Design review of an antibody Fv against a Pseudomonas helicase

The target is a Pseudomonas helicase, or possibly one domain of it: MAEGRARCRTALGARDGIAAKNLLGAILNEGGLAREAIGRIQVRDSFSLVELPEDGLERLLTKLKDTRVAGKQLKLRRYRED

The starting Fv, numbered sequentially along each chain, is: VH: QVQLKESGPGLVAPSQSLSITCTVSGFSLTDDSVNWVRQPPGKGLEWLGMIYSRGTTRYNSALKSRLSISKDNSKSQVFLKMNSLHTDDTARYYCARSLYGAMDYWGQGTTLTVSS VL: DIQMTQSPASLSASVGETVTITCRASGNINNYLAWYQQKQGKSPQLLVYYAKYLADGVPSRFSGSGSGTQYSLKINSLQPEDFGSYYCQHFRYYPRTFGGGTKLEIK

In silico complex, binder last:
Amino acid sequence: MAEGRARCRTALGARDGIAAKNLLGAILNEGGLAREAIGRIQVRDSFSLVELPEDGLERLLTKLKDTRVAGKQLKLRRYRED
Amino acid sequence: QVQLKESGPGLVAPSQSLSITCTVSGFSLTDDSVNWVRQPPGKGLEWLGMIYSRGTTRYNSALKSRLSISKDNSKSQVFLKMNSLHTDDTARYYCARSLYGAMDYWGQGTTLTVSS
Amino acid sequence: DIQMTQSPASLSASVGETVTITCRASGNINNYLAWYQQKQGKSPQLLVYYAKYLADGVPSRFSGSGSGTQYSLKINSLQPEDFGSYYCQHFRYYPRTFGGGTKLEIK
């Protein structure tokens, strides 16, 4: 992972119809990033994680606030670690 | 319009401290990161450090012991402080916004001369 | 720290020519690389980010390429406004580091 990335979380997972491809596509299209700016995507059953750049993250999350994936609100936010 | 403007003392004696202010407009310091870069006369660019939107800082390891970057979000100001100045610190100092790693907007720079 | 080796250090060329400037990184930087242009007496300006994407307003005669440790900036059909200095910079790791620069002068 490039230094200067943050892990972000959505409460949408595989049970909600999330796959790496549709999550990636939504972030790219709605966020206006280069593909290389998006890091690892991990889709779990009930939530997903994505690595996004710390530079401009607040602006990016604001752009995505109304974004939907699989018909549901993405609501992506910084992931809190234990 | 995104703009950044540096202001500093111009001339400083060796062993003293430098304080440069970067005043920004057209974006919020709560949204974006700001970097500091310097350029000695006739030479290349050297990254000094940065401050993220949430206030975390990163520094050039060679200069870390002498550098401090801070900001005041409400005044749209970023501050560079450097202690124990040497003549080798003579340079033009820039602040620049970064977006996703690249520095997309730069200030005009301010010249610091360190002379005894 | 990643060292960026930029070549050539200087280059003379005529309007209308095509030139290529290269950067080699001391370790894999995975396309986390930017190119900047600096005209004499002015601030740097972003040309290319993530090795290959042009910044807004940059003419299409500029192109970036490369991967891993080897990267290039190509300028097709040089114009009078293209003369100046060019710097690569990686952002894979901290500290961010610049190449030594390439001064492009009119022949």

All structures and outcomes here are computed predictions about the binding interface, not measurements.

Round 1 makes the framework change light Y49L, at a tyrosine that only grazes target A34. Predicted affinity decreases, and the starting design remains the incumbent. The leucine finds no lasting contact, heavy S98 trades its hydrogen bond to target D55 for packing, and heavy R54 and Y100 lose target E58 and G56, respectively. The tyrosine may help position the heavy chain's loops.

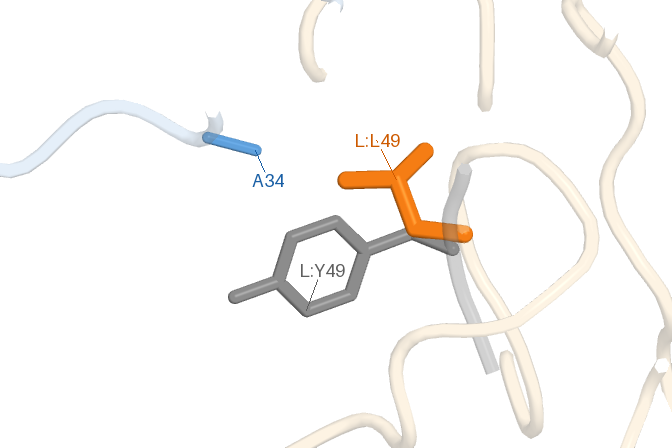
Light Y49L near target A34, with the old side chain gray, the new one orange and the target blue. In every panel, a dashed line is a polar contact in that particular model; the description keeps to bonds found in a majority of the models.

Round 2 tries heavy S33N in CDR-H1, where the serine hydrogen-bonds to target D55. The predicted effect is strongly negative, so the serine stays. The variant's binding pose is too uncertain to read contacts from, but one possibility is that asparagine is too large for the space beside the aspartate.

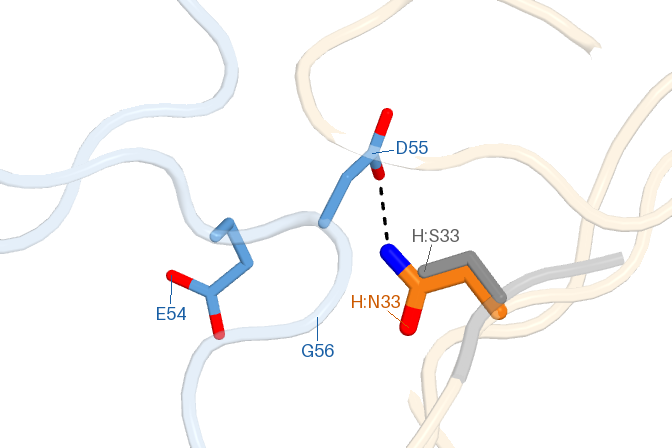
Heavy S33N with target E54, D55 and G56.

Round 3 removes another hydrogen-bonding partner of target D55 through heavy S98G in CDR-H3. Predicted affinity is essentially unchanged, and the change is not kept. Glycine only brushes the aspartate, and heavy Y52, R54 and Y100 each lose some packing. Heavy D31, however, gains a backbone hydrogen bond with target G56 and packs against target E58, which may offset the losses.

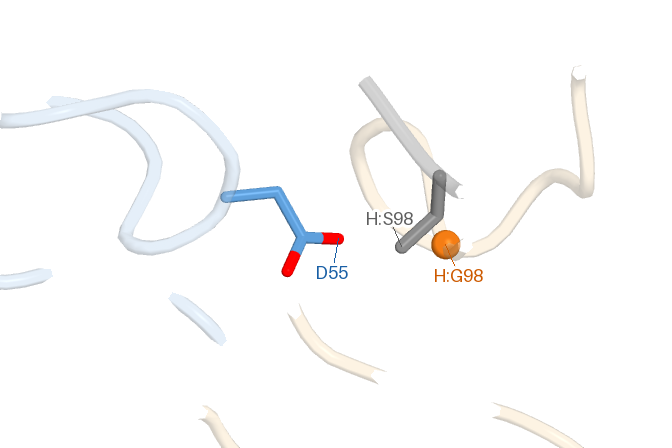
Heavy S98G beside target D55.

Round 4 introduces light Y53N in CDR-L2, replacing a tyrosine that lies against target A34 and E36 and hydrogen-bonds to the latter. The variant roughly ties in silico with the incumbent, which stays. Asparagine preserves the hydrogen bond, while light Y49 takes up packing against target A34 and light Y50 bonds to target R5. The ring seems dispensable when its neighbors compensate.

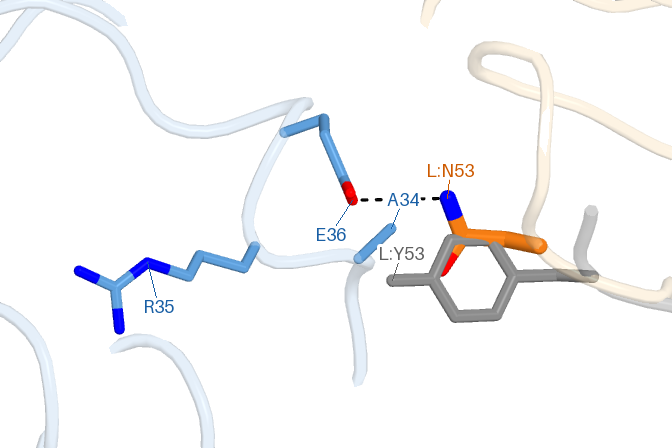
Light Y53N with target A34, R35 and E36.

Round 5 makes light R92F in CDR-L3. The arginine rests against target A2 and shares a backbone hydrogen bond with target E3. Predicted affinity increases, and the variant becomes the incumbent. Phenylalanine keeps both interactions and also reaches target M1. An aromatic ring suits the nonpolar methionine and alanine, and this packing probably outweighs the lost salt bridge between light K52 and target E36.

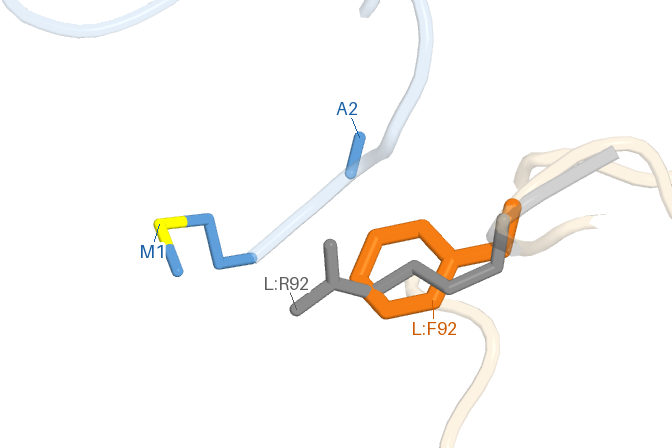
Light R92F beside target M1 and A2.

Round 6 combines heavy Y52V, S98Y and Y100T. Heavy Y52, in CDR-H2, lies against target E54 and D55, and heavy S98 hydrogen-bonds to that aspartate. Heavy Y100, in CDR-H3, contacts target L33, P53 and G56 and bonds to target D55 through its backbone. The variant underperforms by a wide margin in silico and is dropped.

The pose shifts: valine loses touch with the target, the new tyrosine bonds to target E3, and threonine sits against target A37 and P53. Heavy G101 loses its backbone bond to target D55, and light Y32 and F92 leave target A2, although CDR-H1 gains hydrogen bonds. Disruption around target D55 is a likely cause, but no single change can be blamed.

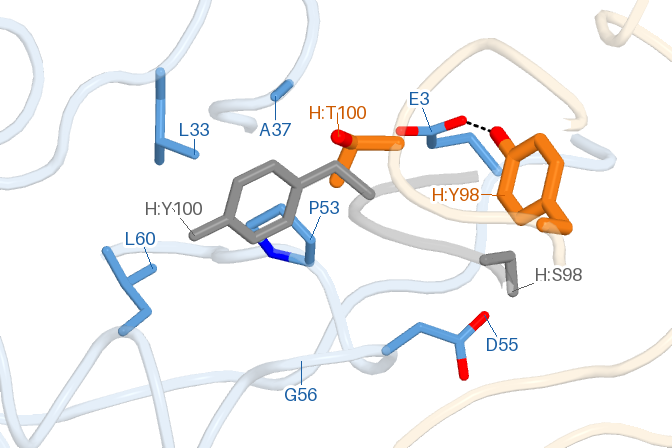
Heavy Y100T and S98Y among target E3, L33, A37, P53, D55, G56 and L60.

Round 7 tests light Y32H in CDR-L1. The tyrosine packs against target A2 and E36 and hydrogen-bonds to target R5 and the backbone of target E36. The predicted effect is neutral, leaving the incumbent in place. Histidine retains the packing without those hydrogen bonds, and light Y53 loses its bond to target E36. These bonds may add little net benefit, perhaps because water can replace them.

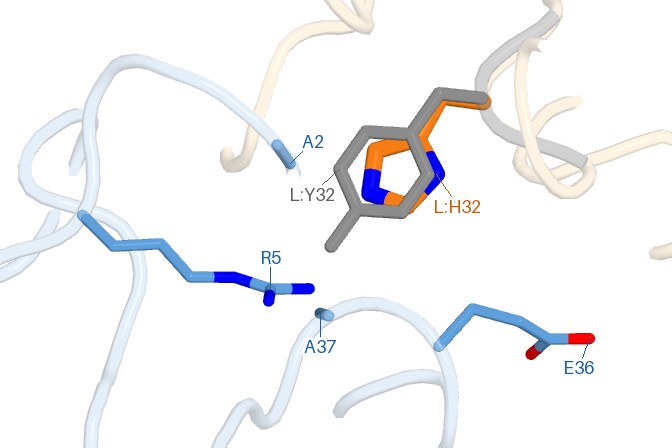
Light Y32H with target A2, R5, E36 and A37.

Round 8 makes light Y94F in CDR-L3, where the tyrosine lies against target E3 and bonds to it through the backbone. The variant outperforms the incumbent in silico and replaces it. Phenylalanine keeps the same interactions, so the contacts do not explain the gain. Shedding a hydroxyl might make the ring less costly to bury.

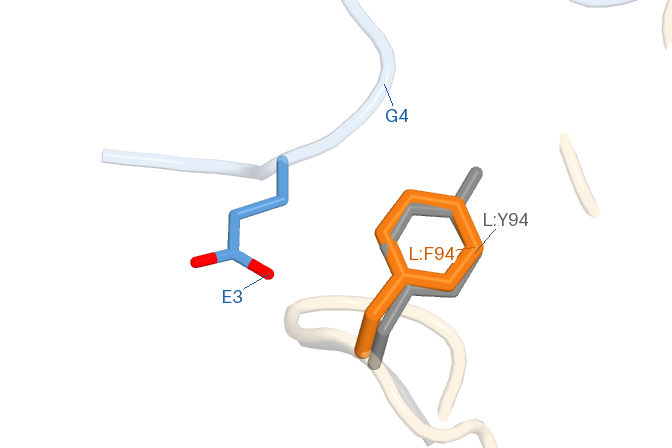
Light Y94F beside target E3 and G4.

Round 9 joins heavy D31R with light Y32G and R96I. Heavy D31, in CDR-H1, skims target G56, E58 and R59, and light R96, in CDR-L3, skims target E3. Light Y32 engages target A2, R5 and E36. Predicted affinity decreases sharply, and none of the changes is kept.

The new arginine lies against target R59, while glycine and isoleucine have no stable partner. Backbone hydrogen bonds disappear between heavy Y100 and target D55 and between light F92 and target E3. Removing the ring and bringing two positive charges together are both plausible costs, though this round cannot separate the three changes.

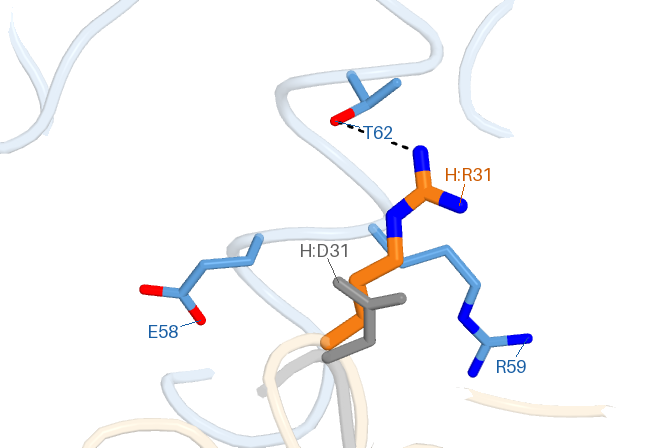
Heavy D31R with target E58, R59 and T62.

Round 10 combines heavy D31S and S33A with light Y32H. Heavy D31 sits at the fringe of target G56, E58 and R59, heavy S33 hydrogen-bonds to target D55, and light Y32 contacts target A2, R5 and E36. The predicted effect is positive, and all three changes enter the incumbent.

Heavy S31 stays peripheral, and heavy A33 packs against target D55. Histidine keeps the packing with target A2 and E36, and light N31 takes over from light Y53 in bonding to that glutamate. Since light Y32H alone is neutral in round 7, the gain probably involves the heavy changes, perhaps through less negative charge near target E58 or a snug fit for alanine. Neither is tested alone.

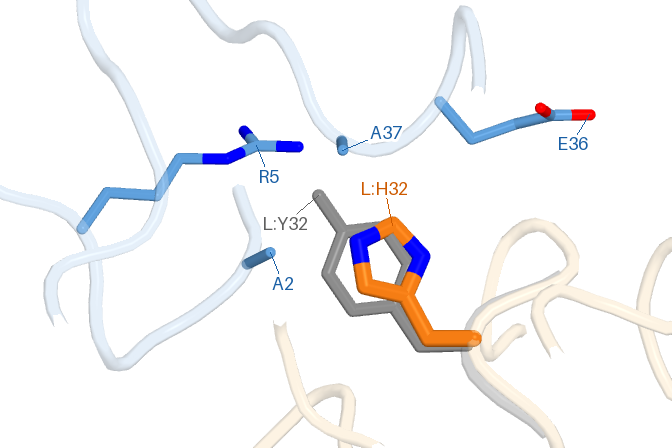
Light Y32H among target A2, R5, E36 and A37.

Round 11 tries light F91L in CDR-L3, at a residue in only marginal contact with target E3. This variant underperforms in silico and is set aside. Leucine is just as marginal, and heavy S98 gains packing with target D55, so the contacts offer no explanation. The ring may support the antibody's own loop structure.

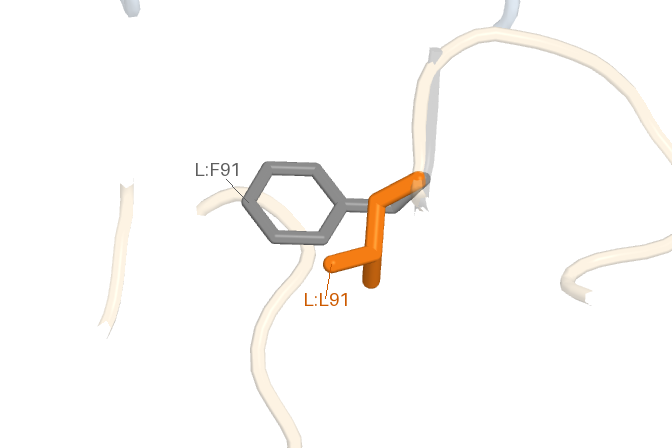
Light F91L, with no target residue close enough to draw.

Round 12 makes heavy Y52G, at the tyrosine lying against target E54 and D55. A large decrease in predicted affinity follows, and the tyrosine is retained. Glycine makes no lasting contact, and target D55 also loses its packing with heavy A33 and its hydrogen bonds to the heavy Y100 backbone. The ring likely helps seat the aspartate among its other partners.

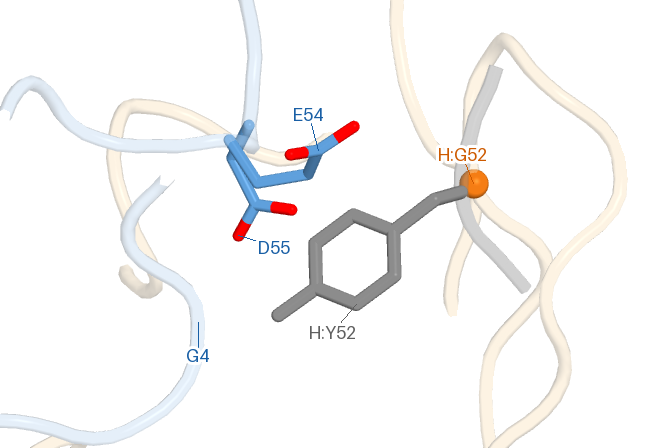
Heavy Y52G with target G4, E54 and D55.

Round 13 tests light Y50F in CDR-L2, where the tyrosine covers target A34, E36 and A37. The predicted effect is large and negative, so the incumbent stands. Phenylalanine keeps the alanines but loses the glutamate, and heavy A33 and Y100 lose contacts around target D55 and G56. The hydroxyl shows no hydrogen bond to the target in the incumbent, so its role is uncertain. It may suit the polar surroundings of target E36 and help align the interface.

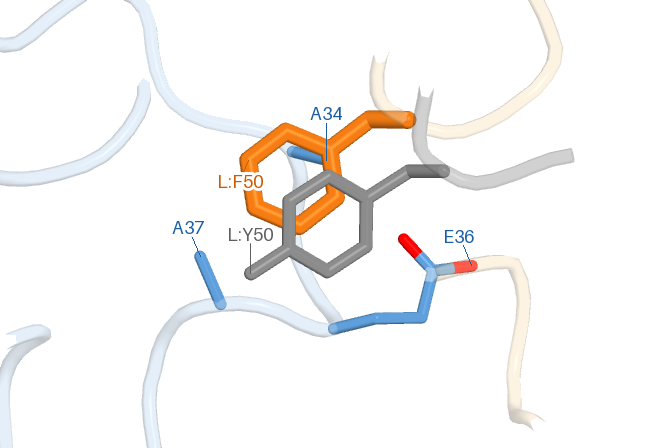
Light Y50F beside target A34, E36 and A37.

Round 14 combines heavy D32N and L99I with light K52L. Heavy D32, in CDR-H1, forms a salt bridge with target R59. Heavy L99, in CDR-H3, grazes target D55, G56 and R59, and light K52, in CDR-L2, now has no stable partner. Predicted affinity decreases, and the set is discarded. Asparagine offers target R59 a neutral hydrogen bond, the other two positions remain peripheral, and light N31 loses its bond to target E36. The lost charge pairing is the likeliest cause, though it is not isolated.

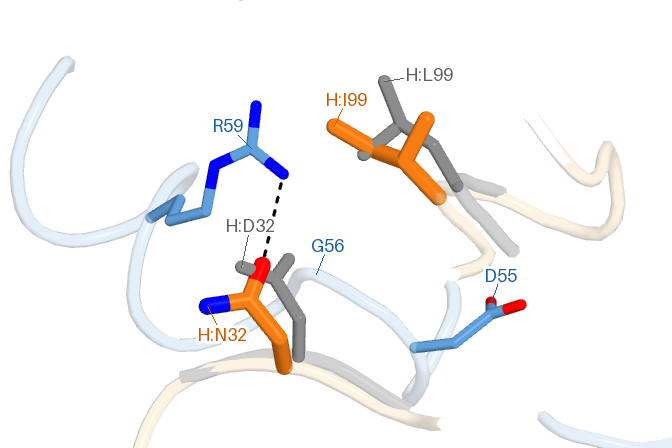
Heavy L99I and D32N with target D55, G56 and R59.

Round 15 makes light H32F, at the histidine resting against target A2 and E36. Predicted affinity holds about level, and histidine stays. Phenylalanine packs against target A2 and R5, while light Y53 replaces light N31 as a hydrogen-bonding partner of target E36. This position appears to accept several aromatic rings.

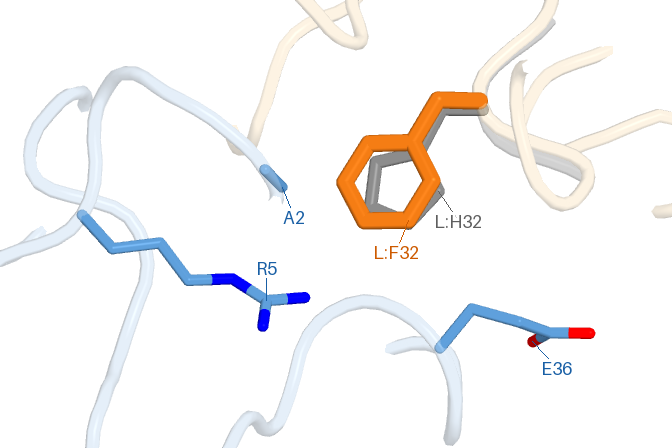
Light H32F with target A2, R5 and E36.

The best design is the incumbent from round 10, carrying heavy D31S and S33A and light Y32H, R92F and Y94F. It far outperforms the starting design in silico, and its interface is predicted with confidence.

Its sequence is: VH: QVQLKESGPGLVAPSQSLSITCTVSGFSLTSDAVNWVRQPPGKGLEWLGMIYSRGTTRYNSALKSRLSISKDNSKSQVFLKMNSLHTDDTARYYCARSLYGAMDYWGQGTTLTVSS VL: DIQMTQSPASLSASVGETVTITCRASGNINNHLAWYQQKQGKSPQLLVYYAKYLADGVPSRFSGSGSGTQYSLKINSLQPEDFGSYYCQHFFYFPRTFGGGTKLEIK

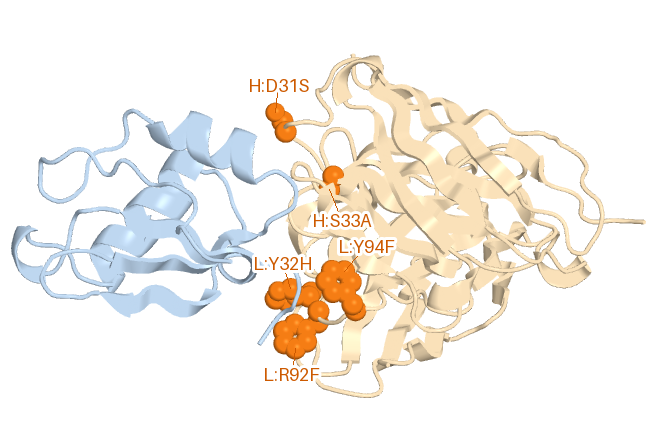
The final complex, with the target pale blue, the binder pale orange and side chains that differ from the start as orange spheres.

The predictions favor a heavy chain that closely surrounds target D55. That means tyrosine at heavy 52, a small residue such as alanine or serine at heavy 33, and backbone hydrogen bonds from heavy Y100 and G101, with heavy Y100 also covering target L33, P53, G56 and L60. Less directly, the combined changes support aspartate at heavy 32 opposite target R59 and a small neutral residue at heavy 31.

On the light chain, the predictions favor phenylalanine at 92 and 94 along target M1 to G4, with backbone hydrogen bonds to target E3. They also favor tyrosine at light 50 against target A34, E36 and A37, and accept tyrosine, histidine or phenylalanine at light 32. They argue against asparagine at heavy 33, stripping the ring from heavy 52, removing the hydroxyl of light Y50, and putting leucine in place of light Y49 or F91, even though those two rings scarcely reach the target.